A minibinder against a PepSY domain-containing protein

A valine near the end of the target chain, on a strand studded with acidic side chains, marked the site for this 63-residue minibinder. The target was a PepSY domain-containing protein from a Gammaproteobacteria bacterium. All structures were computed, and every change in binding reflects a model's assessment of the interface rather than a measurement.

Target sequence: MRMKVPWIYLCLSLFPLLAYGGQEEAVPLHAIPQEIINIANQVQPEAVFDRAQIETEEDGIEVYEILGKLPDGMRVEVDILKNGDIQEYELEFSETQVPGAVLKAIQKKLPGFQPSYIEASHSASGKVTRYEFEGTLGDQSIDIEVSASGRKIEVADN

Starting binder sequence: DDIEITIYDSEPMRARYDLLYPLATPEEQARLERYYSGSSPRKLRHYRRLFDLLRRIARRVRR

Co-folded model of the target and the binder:
Amino acid sequence: MRMKVPWIYLCLSLFPLLAYGGQEEAVPLHAIPQEIINIANQVQPEAVFDRAQIETEEDGIEVYEILGKLPDGMRVEVDILKNGDIQEYELEFSETQVPGAVLKAIQKKLPGFQPSYIEASHSASGKVTRYEFEGTLGDQSIDIEVSASGRKIEVADN
Amino acid sequence: DDIEITIYDSEPMRARYDLLYPLATPEEQARLERYYSGSSPRKLRHYRRLFDLLRRIARRVRR
């Protein structure tokens, strides 16, 4: 702790303050090109979009993240490249929307996991590619990513 | 039994980070610091990249 925490902590706190380094930047919706907003609306016609962010990936590619909610209050995010290509879109799910095979895979490998937040990532064509869960295992908060087939699970503590 | 599981435990990762960081090149150090920032909403992707980079450094320095 003492040998590196002050230095690393100072660097981390200074670095985020001075340069959120092109990682993720909140922007107002009107700063997003209209063609990008139109694409988001085509992907999710019933959504009400109210926020945007620009994420710069490590290779310098910028992604527009257009955020909103469906009429039932569930979260929506559409990720669109500057050229208009849809990278993916994410929808908040209830547990009943998750395929039984995915839930069974989680219970088999992480018995007792209790989800508190679920989202499904979709390809541009609308196919679910993975499920992401936030929740608890005993007293520990964990994040889980499960492939659409349920055959791959990644786990990280929170 | 076809389920592959990978676990990224932050406590052992921190210990490996502290051990290997001084042995990393400046370019590797910059990438390690970026991956470890912990503020990204895509934490699992960052943990995977951190784990892989630490493993590569460990292999190199064991020579």
């Amino acid at each position: 702790m003492r040998m590196k925490v002050p230095w690393i902590y100072l660097c981390l706190s200074l670095f985020p303050l001075l340069a959120y380094g092109g990682q993720e930047e909140a922007v107002p919706l009107h700063a997003i090109p209209q063609e990008i907003i139109n694409i988001a609306n085509q992907v999710q016609p019933e959504a009400v979009f109210d926020r945007a962010q620009i994420e710069t990936e490590e290779d310098g590619i910028e992604v527009y993240e257009i955020l909103g909610k469906l009429p039932d209050g569930m979260r929506v995010e559409v990720d669109i490249l500057k050229n208009g290509d849809i990278q993916e879109y994410e929808l908040e799910f209830s547990e009943t929307q998750v395929p039984g095979a995915v839930l069974k895979a989680i219970q088999k490998k992480l018995p007792g996991f209790q989800p508190s937040y679920i989202e499904a990532s979709h390809s541009a064509s609308g196919k679910v590619t993975r499920y992401e869960f936030e929740g608890t295992l005993g007293d520990q908060s964990i994040d889980i990513e499960v492939s659409a087939s349920g055959r791959k699970i990644e786990v990280a503590d929170n | 039994d076809d389920i592959e599981i990978t676990i990224y435990d932050s406590e052992p990762m921190r210990a490996r980070y502290d051990l290997l960081y001084p042995l990393a090149t400046p370019e590797e150090q910059a990438r390690l610091e970026r991956y470890y920032s912990g503020s990204s909403p895509r934490k699992l992707r960052h943990y995977r990249r951190l784990f892989d980079l630490l493993r590569r450094i460990a292999r190199r320095v064991r020579r």

That valine was the target's V155. The binder's strand paired with it and with target R151 and I153 through backbone hydrogen bonds. The binder's third helix and the loop before it presented basic side chains to the target's acidic face. Each design was made from the best design so far and compared with it.

The first design combined E4R, P22D and K43A, and predicted affinity fell. Binder E4 had paired its backbone with target R151 and I153, K43 in the third helix had hydrogen-bonded to target N158, and P22 in the first helix had no lasting contact. The variant could not be placed reliably, leaving the cause unresolved.

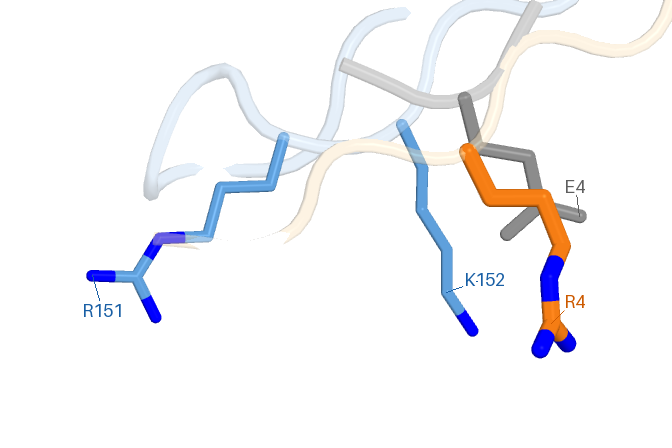
E4R overlaid on the earlier pose near target R151 and K152, with the old side chain gray, the new one orange and target residues blue. Dashes in these pictures mark polar contacts in a single prediction; the description keeps to bonds found in a majority of the models.

D1Y, I5Y and R48F together were predicted to weaken binding greatly. Binder D1 had formed salt bridges with target K108 and K109, and R48 with target E145 and E154, while I5 lay against target L110, I153 and V155. No dependable pose emerged, but aromatic rings cannot replace those charge pairs, and tyrosine may have crowded the hydrophobic patch.

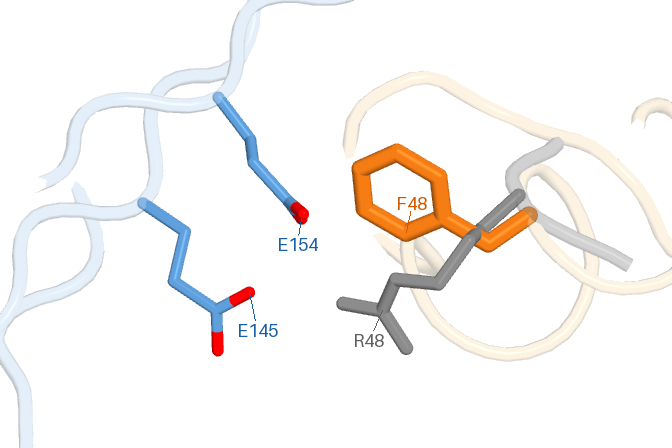
R48F overlaid on the earlier pose, with target E145 and E154.

R31K, in the second helix, left predicted affinity about the same. The arginine had only grazed target E58, whereas lysine hydrogen-bonded to its backbone. The binder shifted and its R42 lost a salt bridge to target E65, perhaps offsetting the gain. The substitution was not kept.

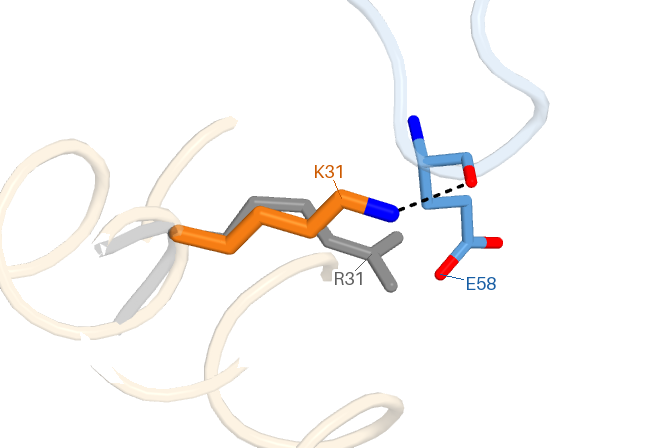
R31K near target E58, with the old binder overlaid on the new pose.

With Y8L, E11L and R34N, predicted affinity decreased. Binder Y8, just past the strand, had rested against target E154 and A156 and made a backbone hydrogen bond with V155. The other two residues had no steady contact. Losing the ring was therefore a plausible cause, though the pose was uncertain and no substitution was tested alone.

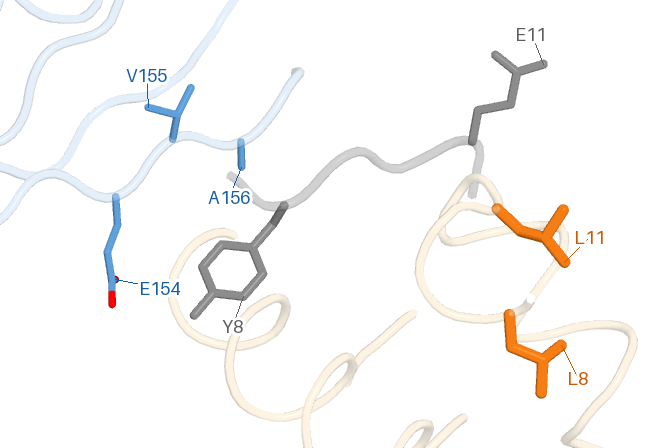
Y8L and E11L overlaid on the earlier pose, with target E154, V155 and A156.

The combination of I3W, I5F and T6M was predicted to impair binding. Binder I3 had nestled against target A105, K109 and I153, next to the patch covered by I5, and T6 had paired with the target strand. Larger side chains may have pried the strands apart, but the new placement was too doubtful to show this.

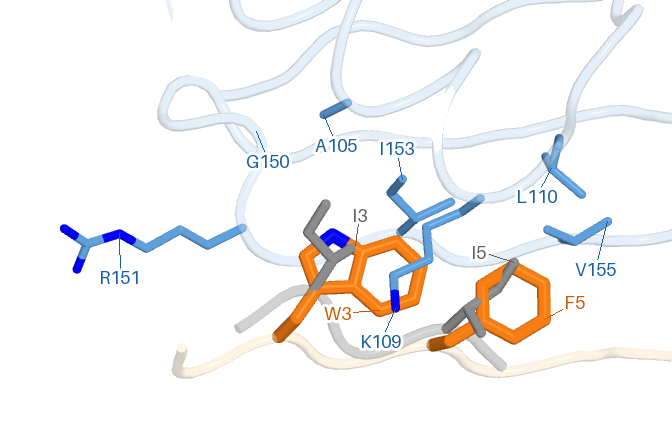
I3W and I5F among target A105, K109, L110, I153 and V155.

E27Q made no appreciable difference to predicted binding. Neither side chain at this second-helix position held a steady contact with the target. Binder R34 gained a backbone hydrogen bond to target Q23, without evident benefit, and the starting design remained the best so far.

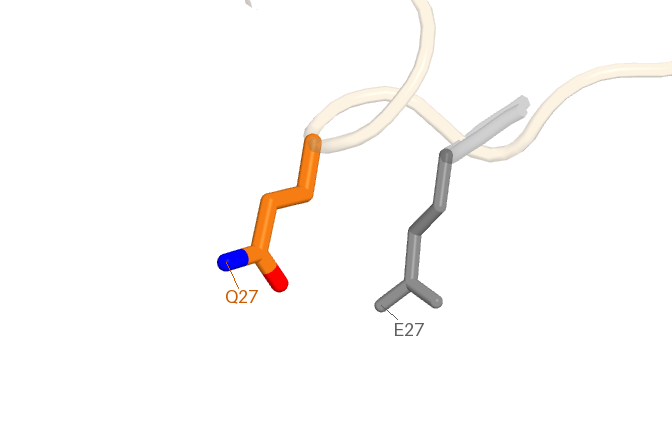
E27Q, with no target residue close enough to be drawn.

Predicted affinity fell when E4N was paired with Y8M. Both binder positions had made backbone hydrogen bonds to the target strand, which the new residues could in principle retain. Asparagine is less suited to strands, however, and methionine lacks the flat ring that had covered target E154 and A156. Without a trustworthy pose, either explanation remained possible.

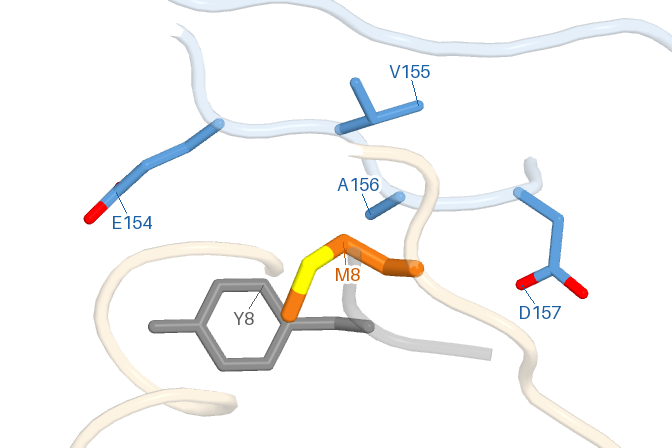
Y8M overlaid on the earlier pose, with target E154 through D157.

R42Q alone was predicted to weaken binding. From the loop before the third helix, the arginine had formed salt bridges with target E65, E77, D79 and E90. Glutamine can hydrogen-bond but carries no charge. Although the variant's position was uncertain, the result suggested that this acidic cluster needed a positive partner.

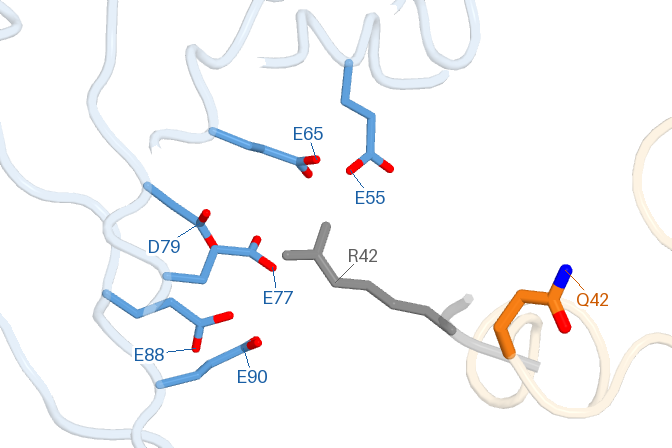
R42Q overlaid on the earlier pose, facing target E65, E77, D79 and E90.

L44V, in the third helix, was predicted to improve binding. Leucine had lain against target I144, E145, E154 and A156, whereas valine sat against D143, I144 and E145. The binder shifted, its R42 gaining a salt bridge to target E24 and its Y8 leaving target A156. The shorter side chain may have let the helix settle more comfortably. This became the best design so far.

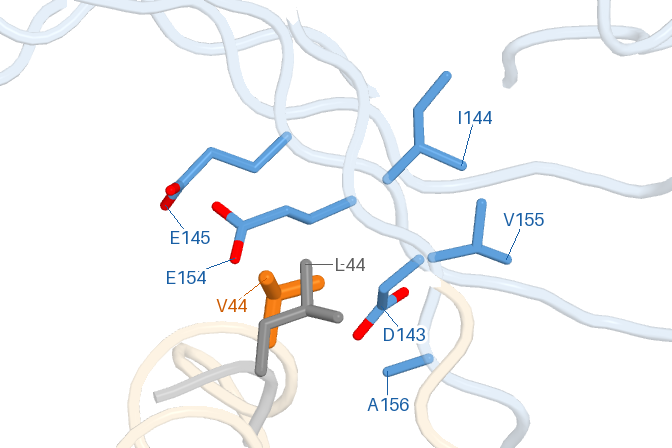
L44V beside target D143, I144, E145, E154 and A156.

Predicted affinity held roughly steady with E4M. Methionine kept the backbone hydrogen bonds to target R151 and I153, suggesting that the glutamate's charge was dispensable. The pose moved: among other changes, binder K43 gained a salt bridge to target E134, while R42 lost those to target E24, E65 and E77. E4 was retained.

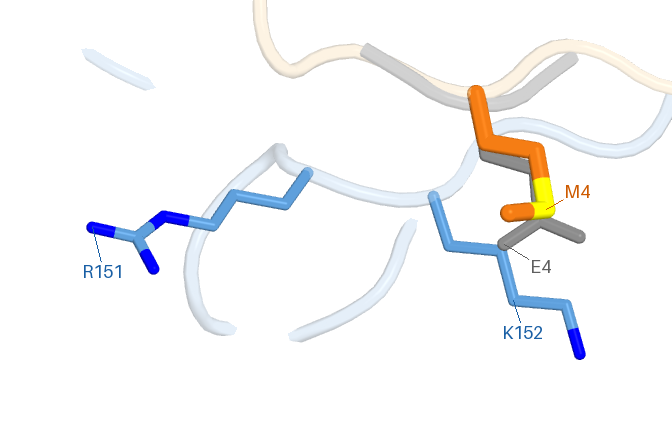
E4M beside target R151 and K152.

V44Y lowered predicted affinity. Tyrosine kept the valine's neighbors, reached target E154 and A156, and hydrogen-bonded to the backbone of D143 and I144. The binder shifted, and its R42 lost target E24. The added contacts did not explain the decline, but since valine had also outperformed leucine, a compact side chain seemed to fit best here.

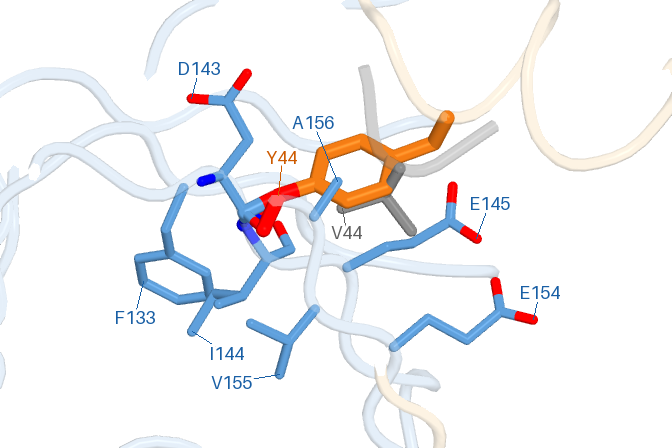
V44Y among target D143, I144, E145, E154 and A156.

I3Q with R45Y brought a large decrease in predicted affinity. Glutamine put a polar group where binder I3 had met target A105, K109 and I153, and tyrosine removed the charge with which R45, in the third helix, had paired with target E90. Both were plausible costs, but the model found no reliable arrangement and their effects could not be separated.

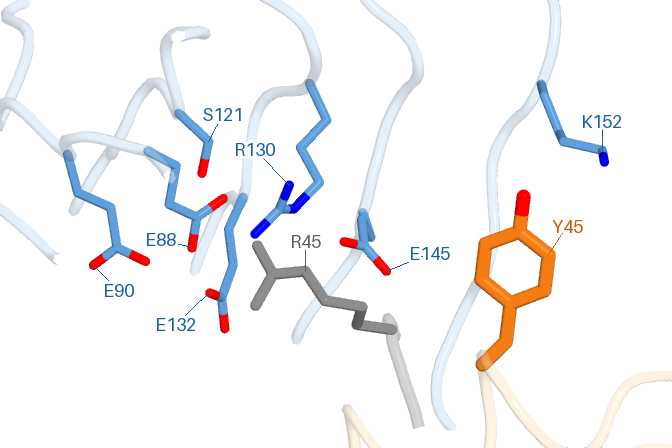
R45Y near target E88, E90, R130 and E132.

T6R and R42A together were predicted to impair binding. Binder T6 had paired its backbone with target I153 and V155, and R42 was by then bridging to target E24, E55, E65 and E77. The resulting pose was uncertain. Removing the charge echoed R42Q, although a long side chain at position 6 could also have contributed.

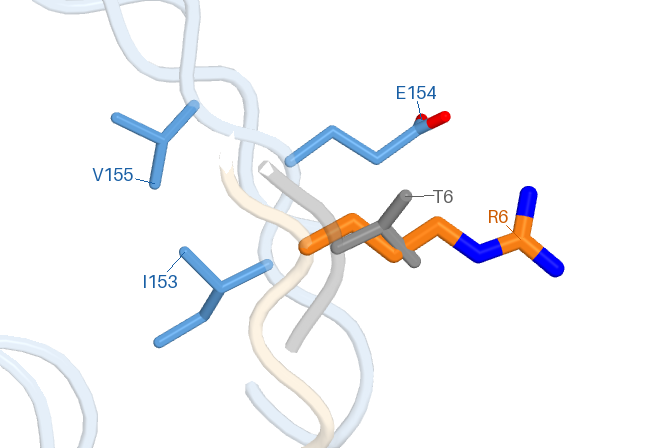
T6R overlaid on the earlier pose, with target I153, E154 and V155.

For S37D, K43M and R49K, predicted affinity decreased. Binder S37, in the second helix, had brushed target Q23, K43 had leaned on target D143 and N158, and R49 had formed a salt bridge with target E55. Adding a negative charge and removing a positive one probably suited this acidic surface poorly, though no clear pose supported that inference.

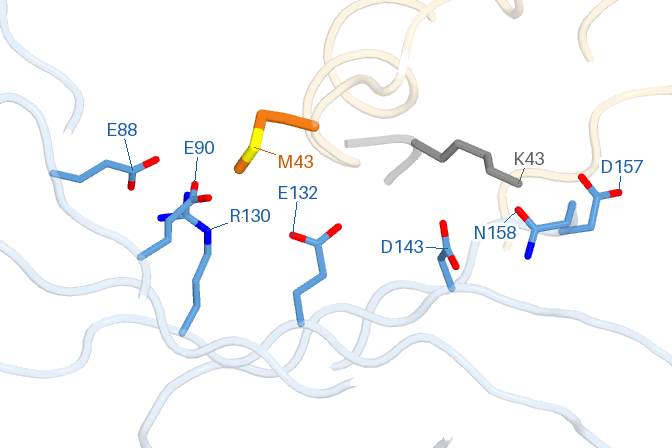
K43M overlaid on the earlier pose, near target D143, D157 and N158.

T6S, I7L and Y47R were predicted to strengthen binding greatly. On the binder's strand, serine preserved the backbone pairing with target I153 and V155, and leucine preserved the contact with V155. In the third helix, arginine stayed against target A156 as tyrosine had, and added a salt bridge to D157 and a hydrogen bond to its backbone. Elsewhere, binder R31, R34 and S40 gained contacts, while R42 lost target E24 and E65. The pairing with D157 was an appealing explanation, but no design isolated it. All three substitutions were carried forward.

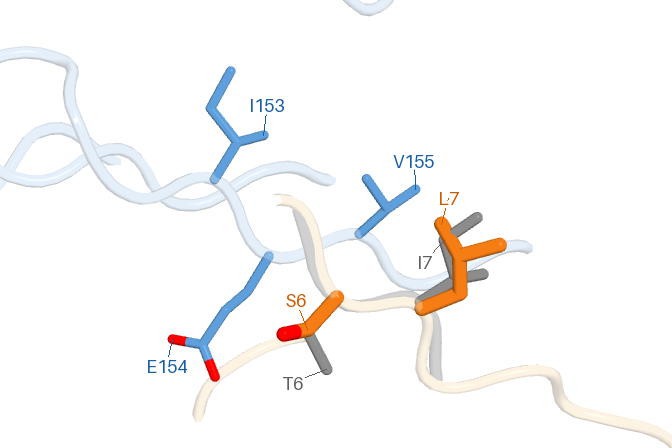
T6S and I7L alongside target I153, E154 and V155.

With E27Q and R42K, predicted affinity rose. Binder position 27 still made no steady contact. R42 had paired with target E77, E90 and E119 but lay close to the like-charged target R75, whereas lysine paired with E65 and E77 without that close approach. Binder D2 also gained a salt bridge to target R151, and R34 left target G22. Lysine was the likelier contributor, though the earlier neutral result for E27Q came from a different background. Both substitutions were kept.

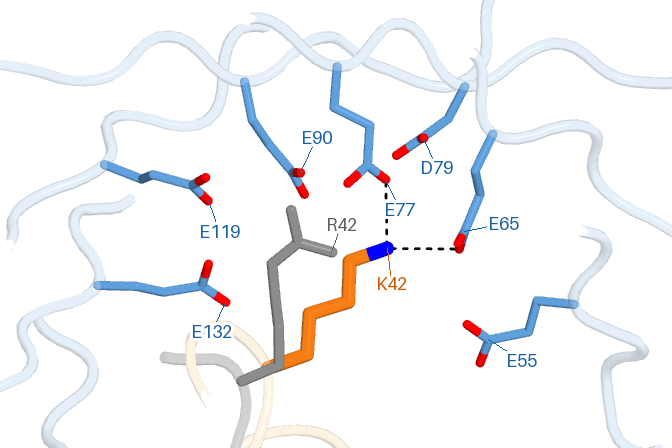
R42K among target E65, E77, E90 and E119.

This design was the best overall, carrying T6S, I7L, E27Q, R42K, L44V and Y47R. Its interface was modelled with confidence, and its predicted binding was far stronger than that of the start.

Final binder sequence: DDIEISLYDSEPMRARYDLLYPLATPQEQARLERYYSGSSPKKVRHRRRLFDLLRRIARRVRR

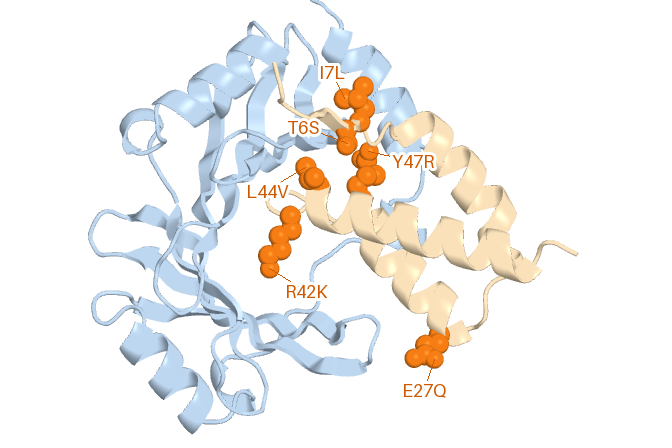
The final complex, with the target pale blue, the binder pale orange and side chains that differ from the start shown as orange spheres.

The predictions favored a binder that paired its strand with target R151, I153 and V155, with aliphatic side chains at binder positions 3, 5 and 7 covering the neighboring hydrophobic surface and tyrosine at 8 over target E154. They favored compact valine at binder position 44, against target D143 to E145, and a positive charge at 42, facing target E65 and E77. The best design also set binder R45 against target E88, E90 and E132, R47 against D157, R48 against E145 and E154, and R49 against E55, although none of these was tested alone.

The clearest things to avoid, by these predictions, were a neutral residue at binder position 42 and a bulky one at 44. Aromatic residues at 3 or 5, a polar residue at 3, loss of the ring at 8 and removal of basic residues from the third helix also accompanied weaker predicted binding, but only in combination with other substitutions.